User: How can a binder cover a surface where greasy side chains lie among lysines and glutamates, without burying a charge that has no partner? The target is the clostridial sporulation protein YabP, and the binder is a nanobody.

Target sequence: MVEKEHSVLVERREKLTIKGGVLKVHSFDDSKIILETKLGFMELSGEDIHIEELNLEEGDLSAKGRFDGLKYLEERSLKEKGKGILSKILK

Starting nanobody: EVQLVESGGGLVQAGGSLRLFCAASGFTYMTLLSAWLRQAPGKRREWVAYIENDGWTDYADSVRDRFTISRDNAKNTVSLQMNSLKPEDTAIYFCAAAFLERDSDTRYFIWTVHWGQGTQVTVSS

A model of the two together, with the target as the first chain:
Amino acid sequence: MVEKEHSVLVERREKLTIKGGVLKVHSFDDSKIILETKLGFMELSGEDIHIEELNLEEGDLSAKGRFDGLKYLEERSLKEKGKGILSKILK
Amino acid sequence: EVQLVESGGGLVQAGGSLRLFCAASGFTYMTLLSAWLRQAPGKRREWVAYIENDGWTDYADSVRDRFTISRDNAKNTVSLQMNSLKPEDTAIYFCAAAFLERDSDTRYFIWTVHWGQGTQVTVSS
């Protein structure tokens, strides 16, 4: 058996499981999760998204919702990373 | 349960420097973002600087290159180094942070925002 470094499973478009490689949660709301992974920044998008489990020692995450997409980000949009959280702090 | 307490404010002459500290107490899974904001007399509260959990920072134009936000994870503190202070920097400075927490009712992770009570910075001419 080869050690898993990073894998993503999406079940029925309703549950998303990441095994390995999750380093940090940068931001999230009910439509989007932005993660730092060992393979780069990752955006999960959808509706009614909730993080169910997070184990940063193993690099695992699971989430539920209605997922629309999963994207690895090649370049950072630095203004987007903190914008959602900062706007809620300001309001 | 989580509390933020600011310190380091005071009176300083224009051109001088001050360093503000924000100490967090209580348990959290992760800090998502920490920020400094300020409110001058008769003005709306405005953001000054923020730092994300990966170390990314940004600043309001009015303080760019004069202020530096930093984080010490071992001491669970965030600081704001303020150099070349001007009278218009006079304000109450607030620390705010967004933390990742587990909601005891739903078991989902949520994030919550906490505020400090503020510390006064007065810059005299």

Reply: It has to balance nonpolar packing against the cost of pulling polar groups out of water. All structures and binding outcomes here are computed, not measured. Residues are numbered sequentially along each chain, not by an antibody scheme. Each mutant is compared with the reference, the best design so far, beginning with the starting nanobody.

User: What happens with threonine in place of Trp56, in CDR2?

Reply: The mutant ranks worse. Trp56 only grazes the target's Lys81, and the threonine version has no reliable pose, so the contacts do little to explain the loss.

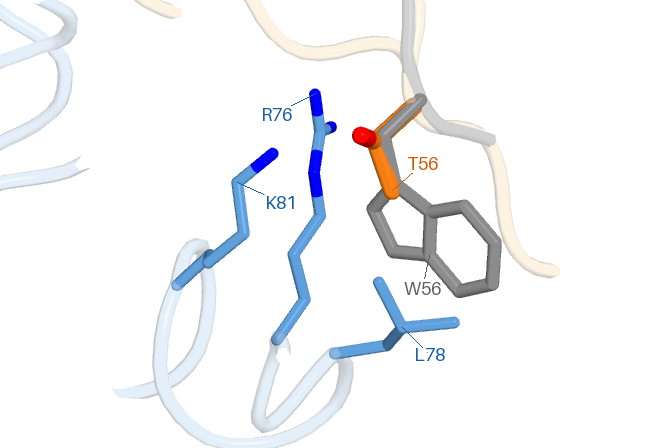
Threonine (orange) in place of Trp56 (gray), overlaid on the reference pose, with target Arg76, Leu78 and Lys81 in blue. These views use one predicted model apiece and draw its polar contacts as dashes; some don't hold up in repeat predictions, and the text doesn't count them.

User: And glutamine in place of Trp111, in CDR3?

Reply: It ranks about the same, so tryptophan stays. Trp111 hydrogen-bonds to the backbone of target Phe28 and lies against Phe28, Ile85 and Lys88. Glutamine keeps only the Phe28 packing, and the contacts leave it unclear why that suffices here.

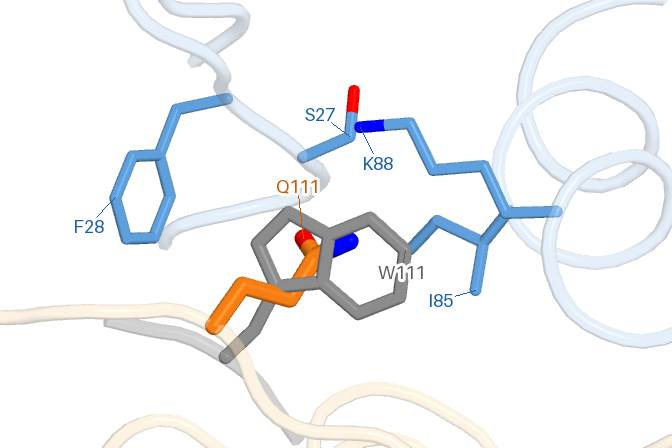
Glutamine in place of Trp111, with target Phe28, Ile85 and Lys88.

User: What about histidine in place of Arg102, also in CDR3?

Reply: Predicted affinity is essentially unchanged, and arginine stays. Arg102 forms a salt bridge with target Glu53, whereas histidine just brushes target Glu52. That suggests the bridge is dispensable in this design.

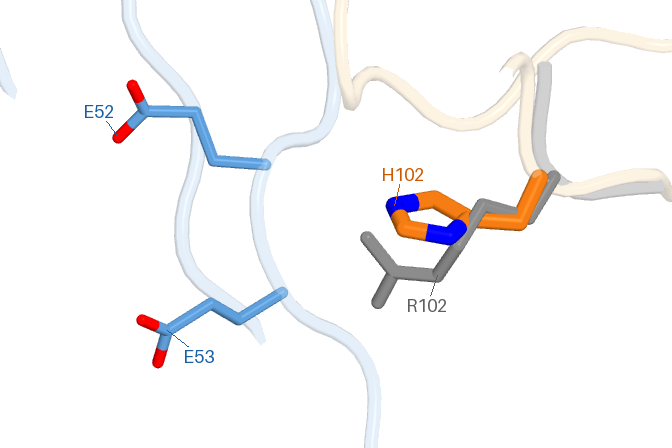
Histidine in place of Arg102, beside target Glu52 and Glu53.

User: How does serine in place of Met30, in CDR1, fare?

Reply: Predicted affinity decreases. Methionine rests against the target's Lys24, Val25 and Leu56. The mutant's pose is uncertain, but serine is probably too short and polar to cover that patch.

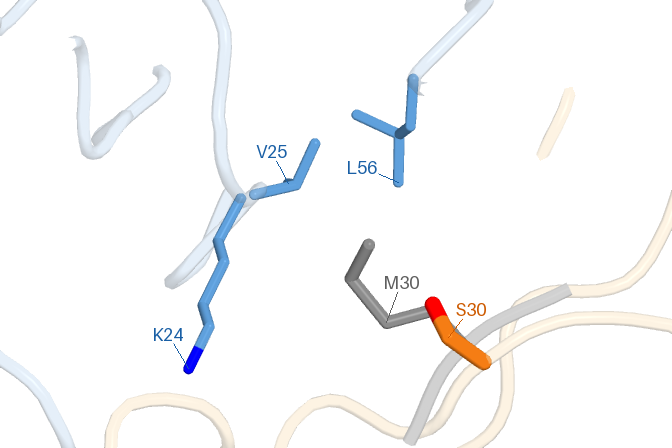
Serine in place of Met30, overlaid on the reference pose, with target Lys24, Val25 and Leu56.

User: What does valine in place of Trp111 do?

Reply: The ranking holds about level, and the reference is unchanged. Valine cannot make tryptophan's side-chain hydrogen bond to target Phe28, and without a dependable pose there is no telling what, if anything, compensates.

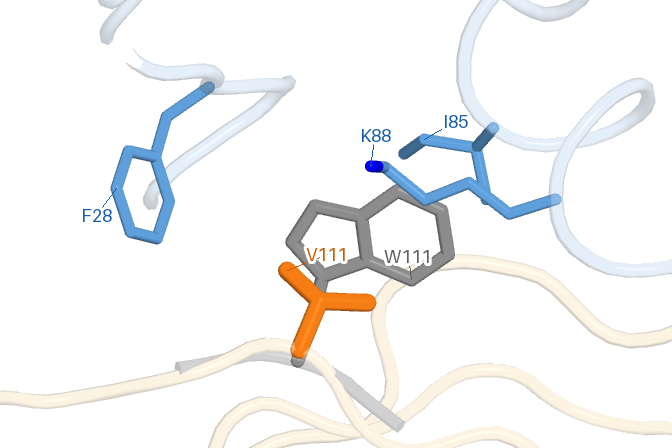
Valine in place of Trp111, with target Phe28, Ile85 and Lys88.

User: And isoleucine in place of Val113, in CDR3?

Reply: This mutant ranks better and becomes the reference. Valine touches target Ile89, while isoleucine, one carbon larger, reaches Lys88 too. Lysine's hydrocarbon stem is a useful nonpolar surface, so fuller packing on this helix may explain the gain. Elsewhere, the binder's Tyr108 gains packing and a hydrogen bond with target Lys64.

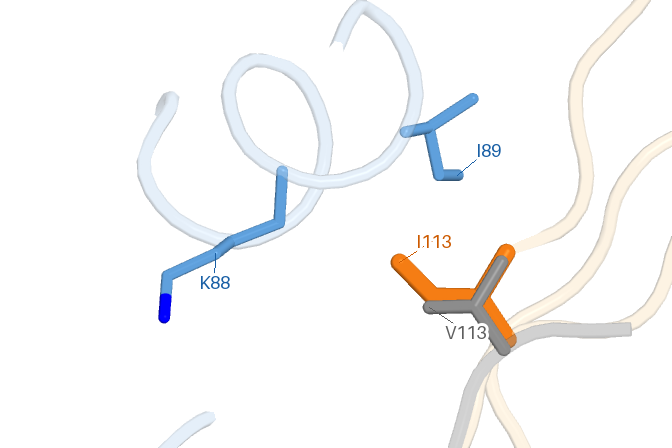
Isoleucine in place of Val113, beside target Lys88 and Ile89.

User: What about tyrosine in place of Arg102?

Reply: It ranks far worse. The salt bridge to target Glu53 is no longer possible, and the mutant cannot be placed with confidence. Since histidine gives up that bridge at no evident cost, tyrosine's larger ring is a likelier culprit than the missing charge.

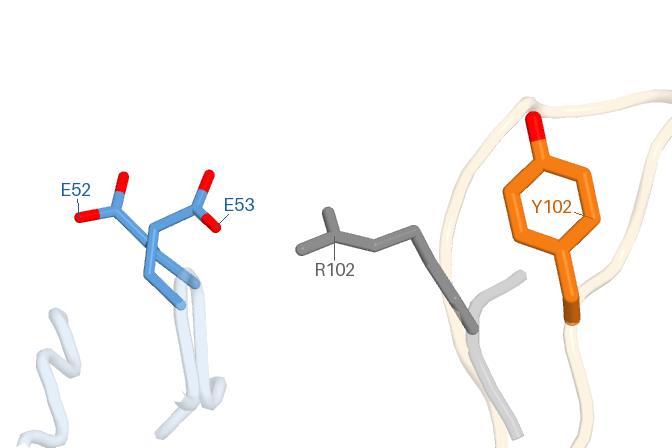
Tyrosine in place of Arg102, overlaid on the reference pose, with target Glu52 and Glu53.

User: How does threonine in place of Ile113 compare?

Reply: Predicted affinity decreases. No trustworthy pose emerges, but a smaller side chain bearing a hydroxyl plausibly makes a poorer partner for target Lys88 and Ile89 than isoleucine does.

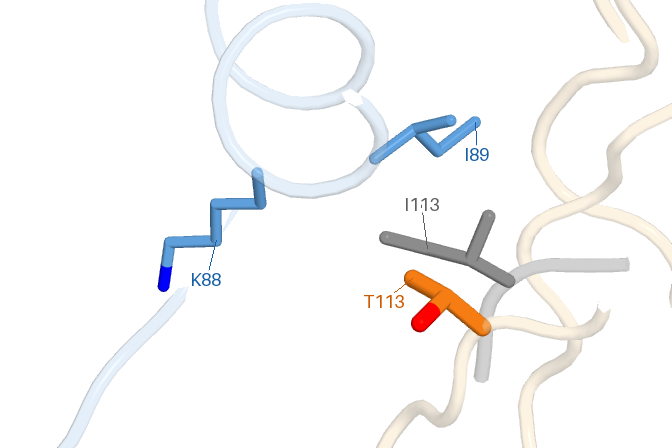
Threonine in place of Ile113, beside target Lys88 and Ile89.

User: What comes of serine in place of Asp54, in CDR2?

Reply: Predicted affinity increases, and the mutation is carried forward. Both residues sit against target Phe41, so that contact does not explain it. In the starting model, Asp54 pairs with target Lys81 but also lies near Glu36, and a neutral serine may relieve repulsion from that glutamate.

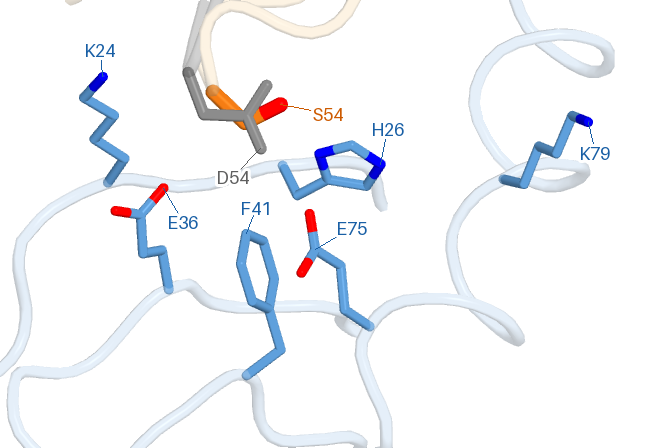
Serine in place of Asp54, with target residues including His26, Glu36 and Phe41.

User: And threonine in place of Ala35, in CDR1?

Reply: The two rank about equally, so alanine stays. Alanine skims target Ile89, and threonine skims both Leu86 and Ile89. The binder's Leu100 gains contact with target Val25 while its Ala96 loses contact with Ile89, perhaps an even trade.

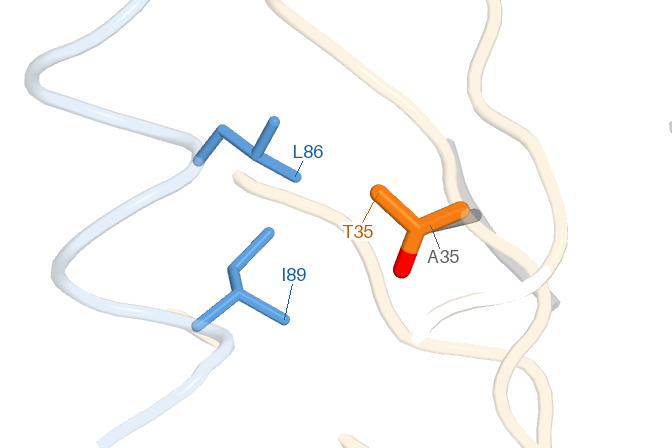
Threonine in place of Ala35, near target Leu86 and Ile89.

User: What about threonine in place of the binder's Glu52, in CDR2?

Reply: It ranks far better and is the new reference. Glutamate lies against target His26 and hydrogen-bonds to the Gly82 backbone. Threonine keeps only the His26 contact, while the binder's Leu100 picks up target Val25. Losing a hydrogen bond hardly explains a gain, so the benefit may come from no longer having to shield a carboxylate from water.

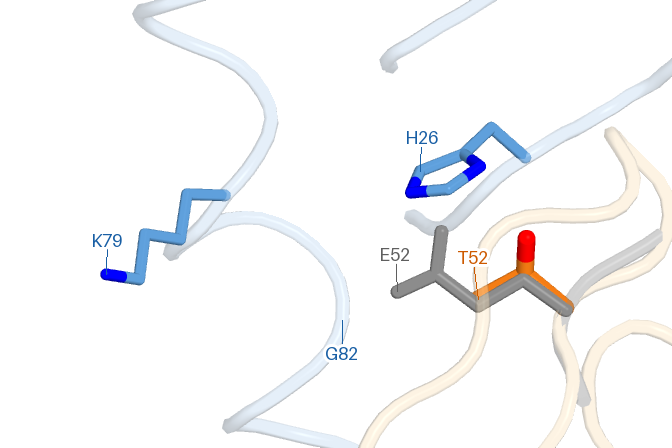
Threonine in place of the binder's Glu52, with target His26, Lys79 and Gly82.

User: What does lysine in place of Ile113 do?

Reply: Predicted affinity decreases sharply. Isoleucine nestles against target Lys88 and Ile89, whereas lysine would bring a positive charge to a nonpolar spot beside another lysine. That is an inference, as the mutant's pose is unresolved.

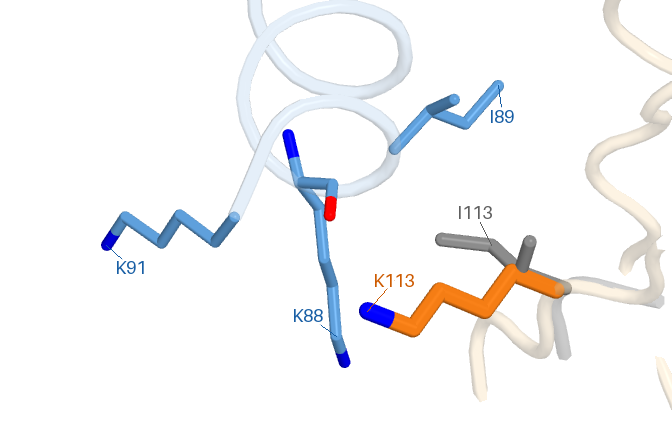
Lysine in place of Ile113, overlaid on the reference pose, with target Lys88, Ile89 and Lys91.

User: And threonine in place of Ile110, in CDR3?

Reply: The mutant ranks worse. Either residue makes only glancing contact with target Phe28, so the contacts offer no clear reason.

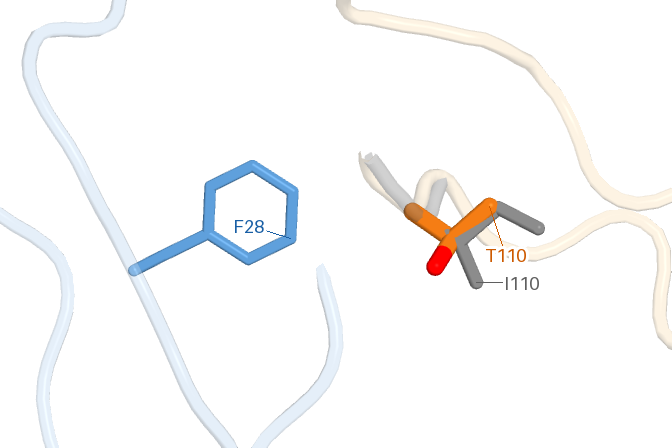
Threonine in place of Ile110, near target Phe28.

User: How does aspartate in place of Asn53, in CDR2, fare?

Reply: It ranks far worse. Asparagine lies against target Lys24 and hydrogen-bonds to the Val25 backbone. Aspartate keeps a main-chain hydrogen bond to Lys24 but otherwise shifts to packing and bonding with His26, its charge close to Glu36. Repulsion and the loss of the amide donor probably both hurt. The binder's Met30 also loses target Leu56, and Tyr108 its bond to target Lys64, though Tyr50 gains contact with target Gly82.

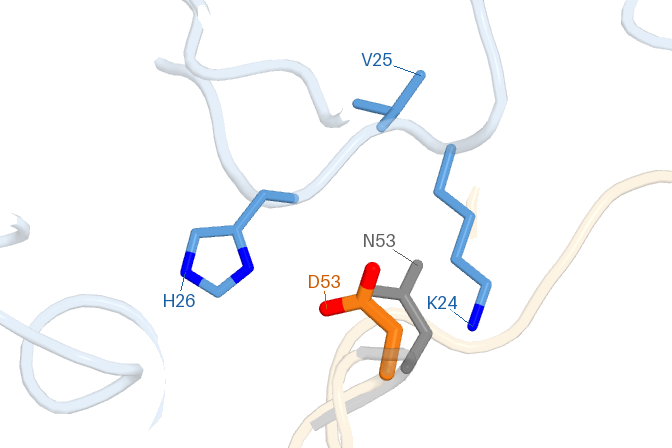
Aspartate in place of Asn53, with target Lys24, Val25 and His26.

User: What about proline in place of Trp111?

Reply: There is a large decrease in predicted affinity. Proline still touches target Phe28 but gives up the hydrogen bond, along with Ile85 and Lys88. The binder's Arg102 also loses a hydrogen bond to the backbone of target Glu52, so proline's rigid ring may be distorting the loop.

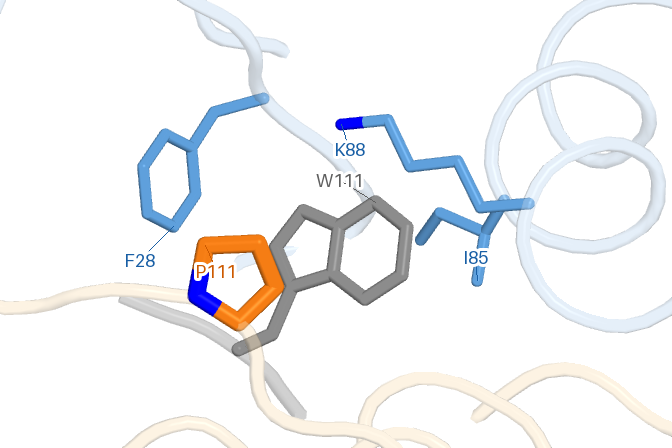
Proline in place of Trp111, with target Phe28, Ile85 and Lys88.

User: And glutamine in place of Trp111, on the present reference?

Reply: Here it ranks far worse. Glutamine only brushes target Phe28, Ile85 and Lys88, without tryptophan's hydrogen bond. The binder also loses hydrogen bonds from Arg102 and Tyr108 and packing from Ala96, though its Tyr50 gains target Gly82. The same mutation is neutral in the starting design, so a residue's worth appears to depend on the rest of the interface.

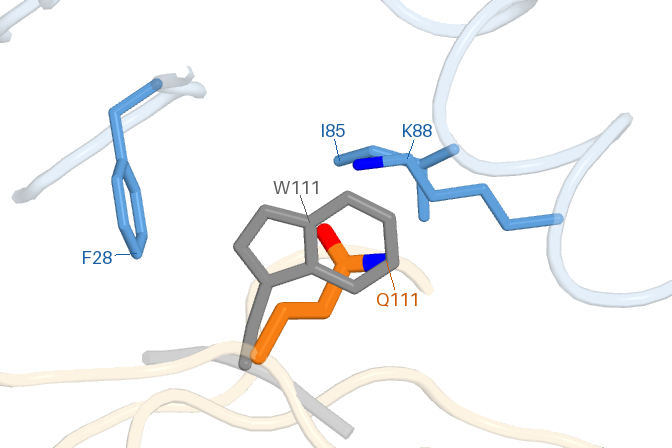
Glutamine in place of Trp111, beside target Phe28, Ile85 and Lys88.

User: What happens with phenylalanine in place of Tyr50, in CDR2?

Reply: Predicted affinity decreases. Both rings rest on target Leu86, and the missing hydroxyl has no evident partner on the target. The binder's Met30 loses contact with target Lys24, which hints at an indirect effect.

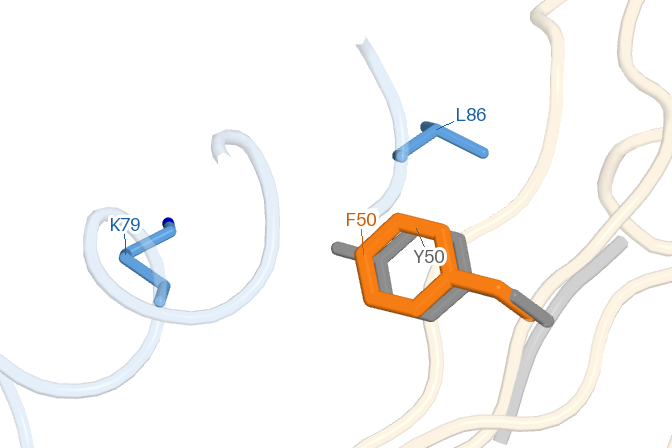
Phenylalanine in place of Tyr50, with target Lys79 and Leu86.

User: Which design ranks best overall?

Reply: The one with threonine in place of Glu52, serine in place of Asp54 and isoleucine in place of Val113. It ranks far better than the start, and its interface is predicted with confidence.

Its sequence: EVQLVESGGGLVQAGGSLRLFCAASGFTYMTLLSAWLRQAPGKRREWVAYITNSGWTDYADSVRDRFTISRDNAKNTVSLQMNSLKPEDTAIYFCAAAFLERDSDTRYFIWTIHWGQGTQVTVSS

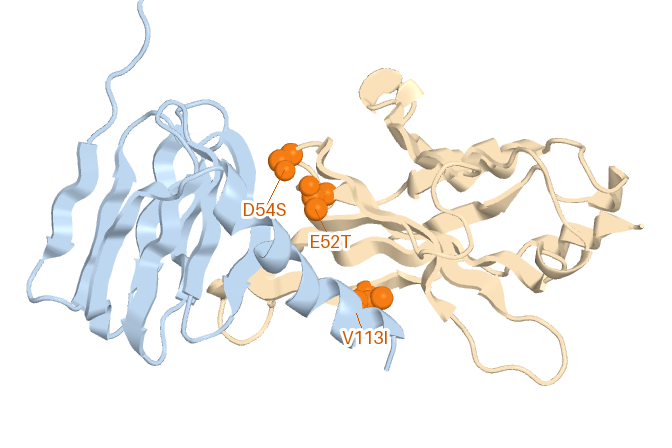
The whole final complex, with the target pale blue, the binder pale orange and the side chains that differ from the start as orange spheres.

User: So what does this target want from a binder?

Reply: The predictions favor broad nonpolar cover over the target's helical Ile85, Leu86, Ile89 and Leu90, supplied by binder residues including Leu33, Trp47, Tyr50, Ile113 and Trp115. Position 113 does best with isoleucine, ahead of smaller, polar or positively charged alternatives, and position 50 prefers tyrosine to phenylalanine. Trp111 spans this helix and target Phe28, and it matters greatly in the improved design.

Along the target's strands, the models favor the long, nonpolar Met30 against Lys24 and Val25, and neutral CDR2 residues nearby: threonine at 52, asparagine at 53 and serine at 54. In CDR3, Phe109 pairs backbone to backbone with target Ile51, Tyr108 reaches target Lys64, and Arg102 meets target Glu53, although histidine is tolerated at 102 in the starting design.

The predictions argue against acidic side chains at binder positions 52 to 54, lysine at 113, tyrosine at 102, and proline or glutamine at 111 in the improved design. They also favor keeping Trp56 and Ile110, where threonine ranks worse even though the contacts it replaces look slight.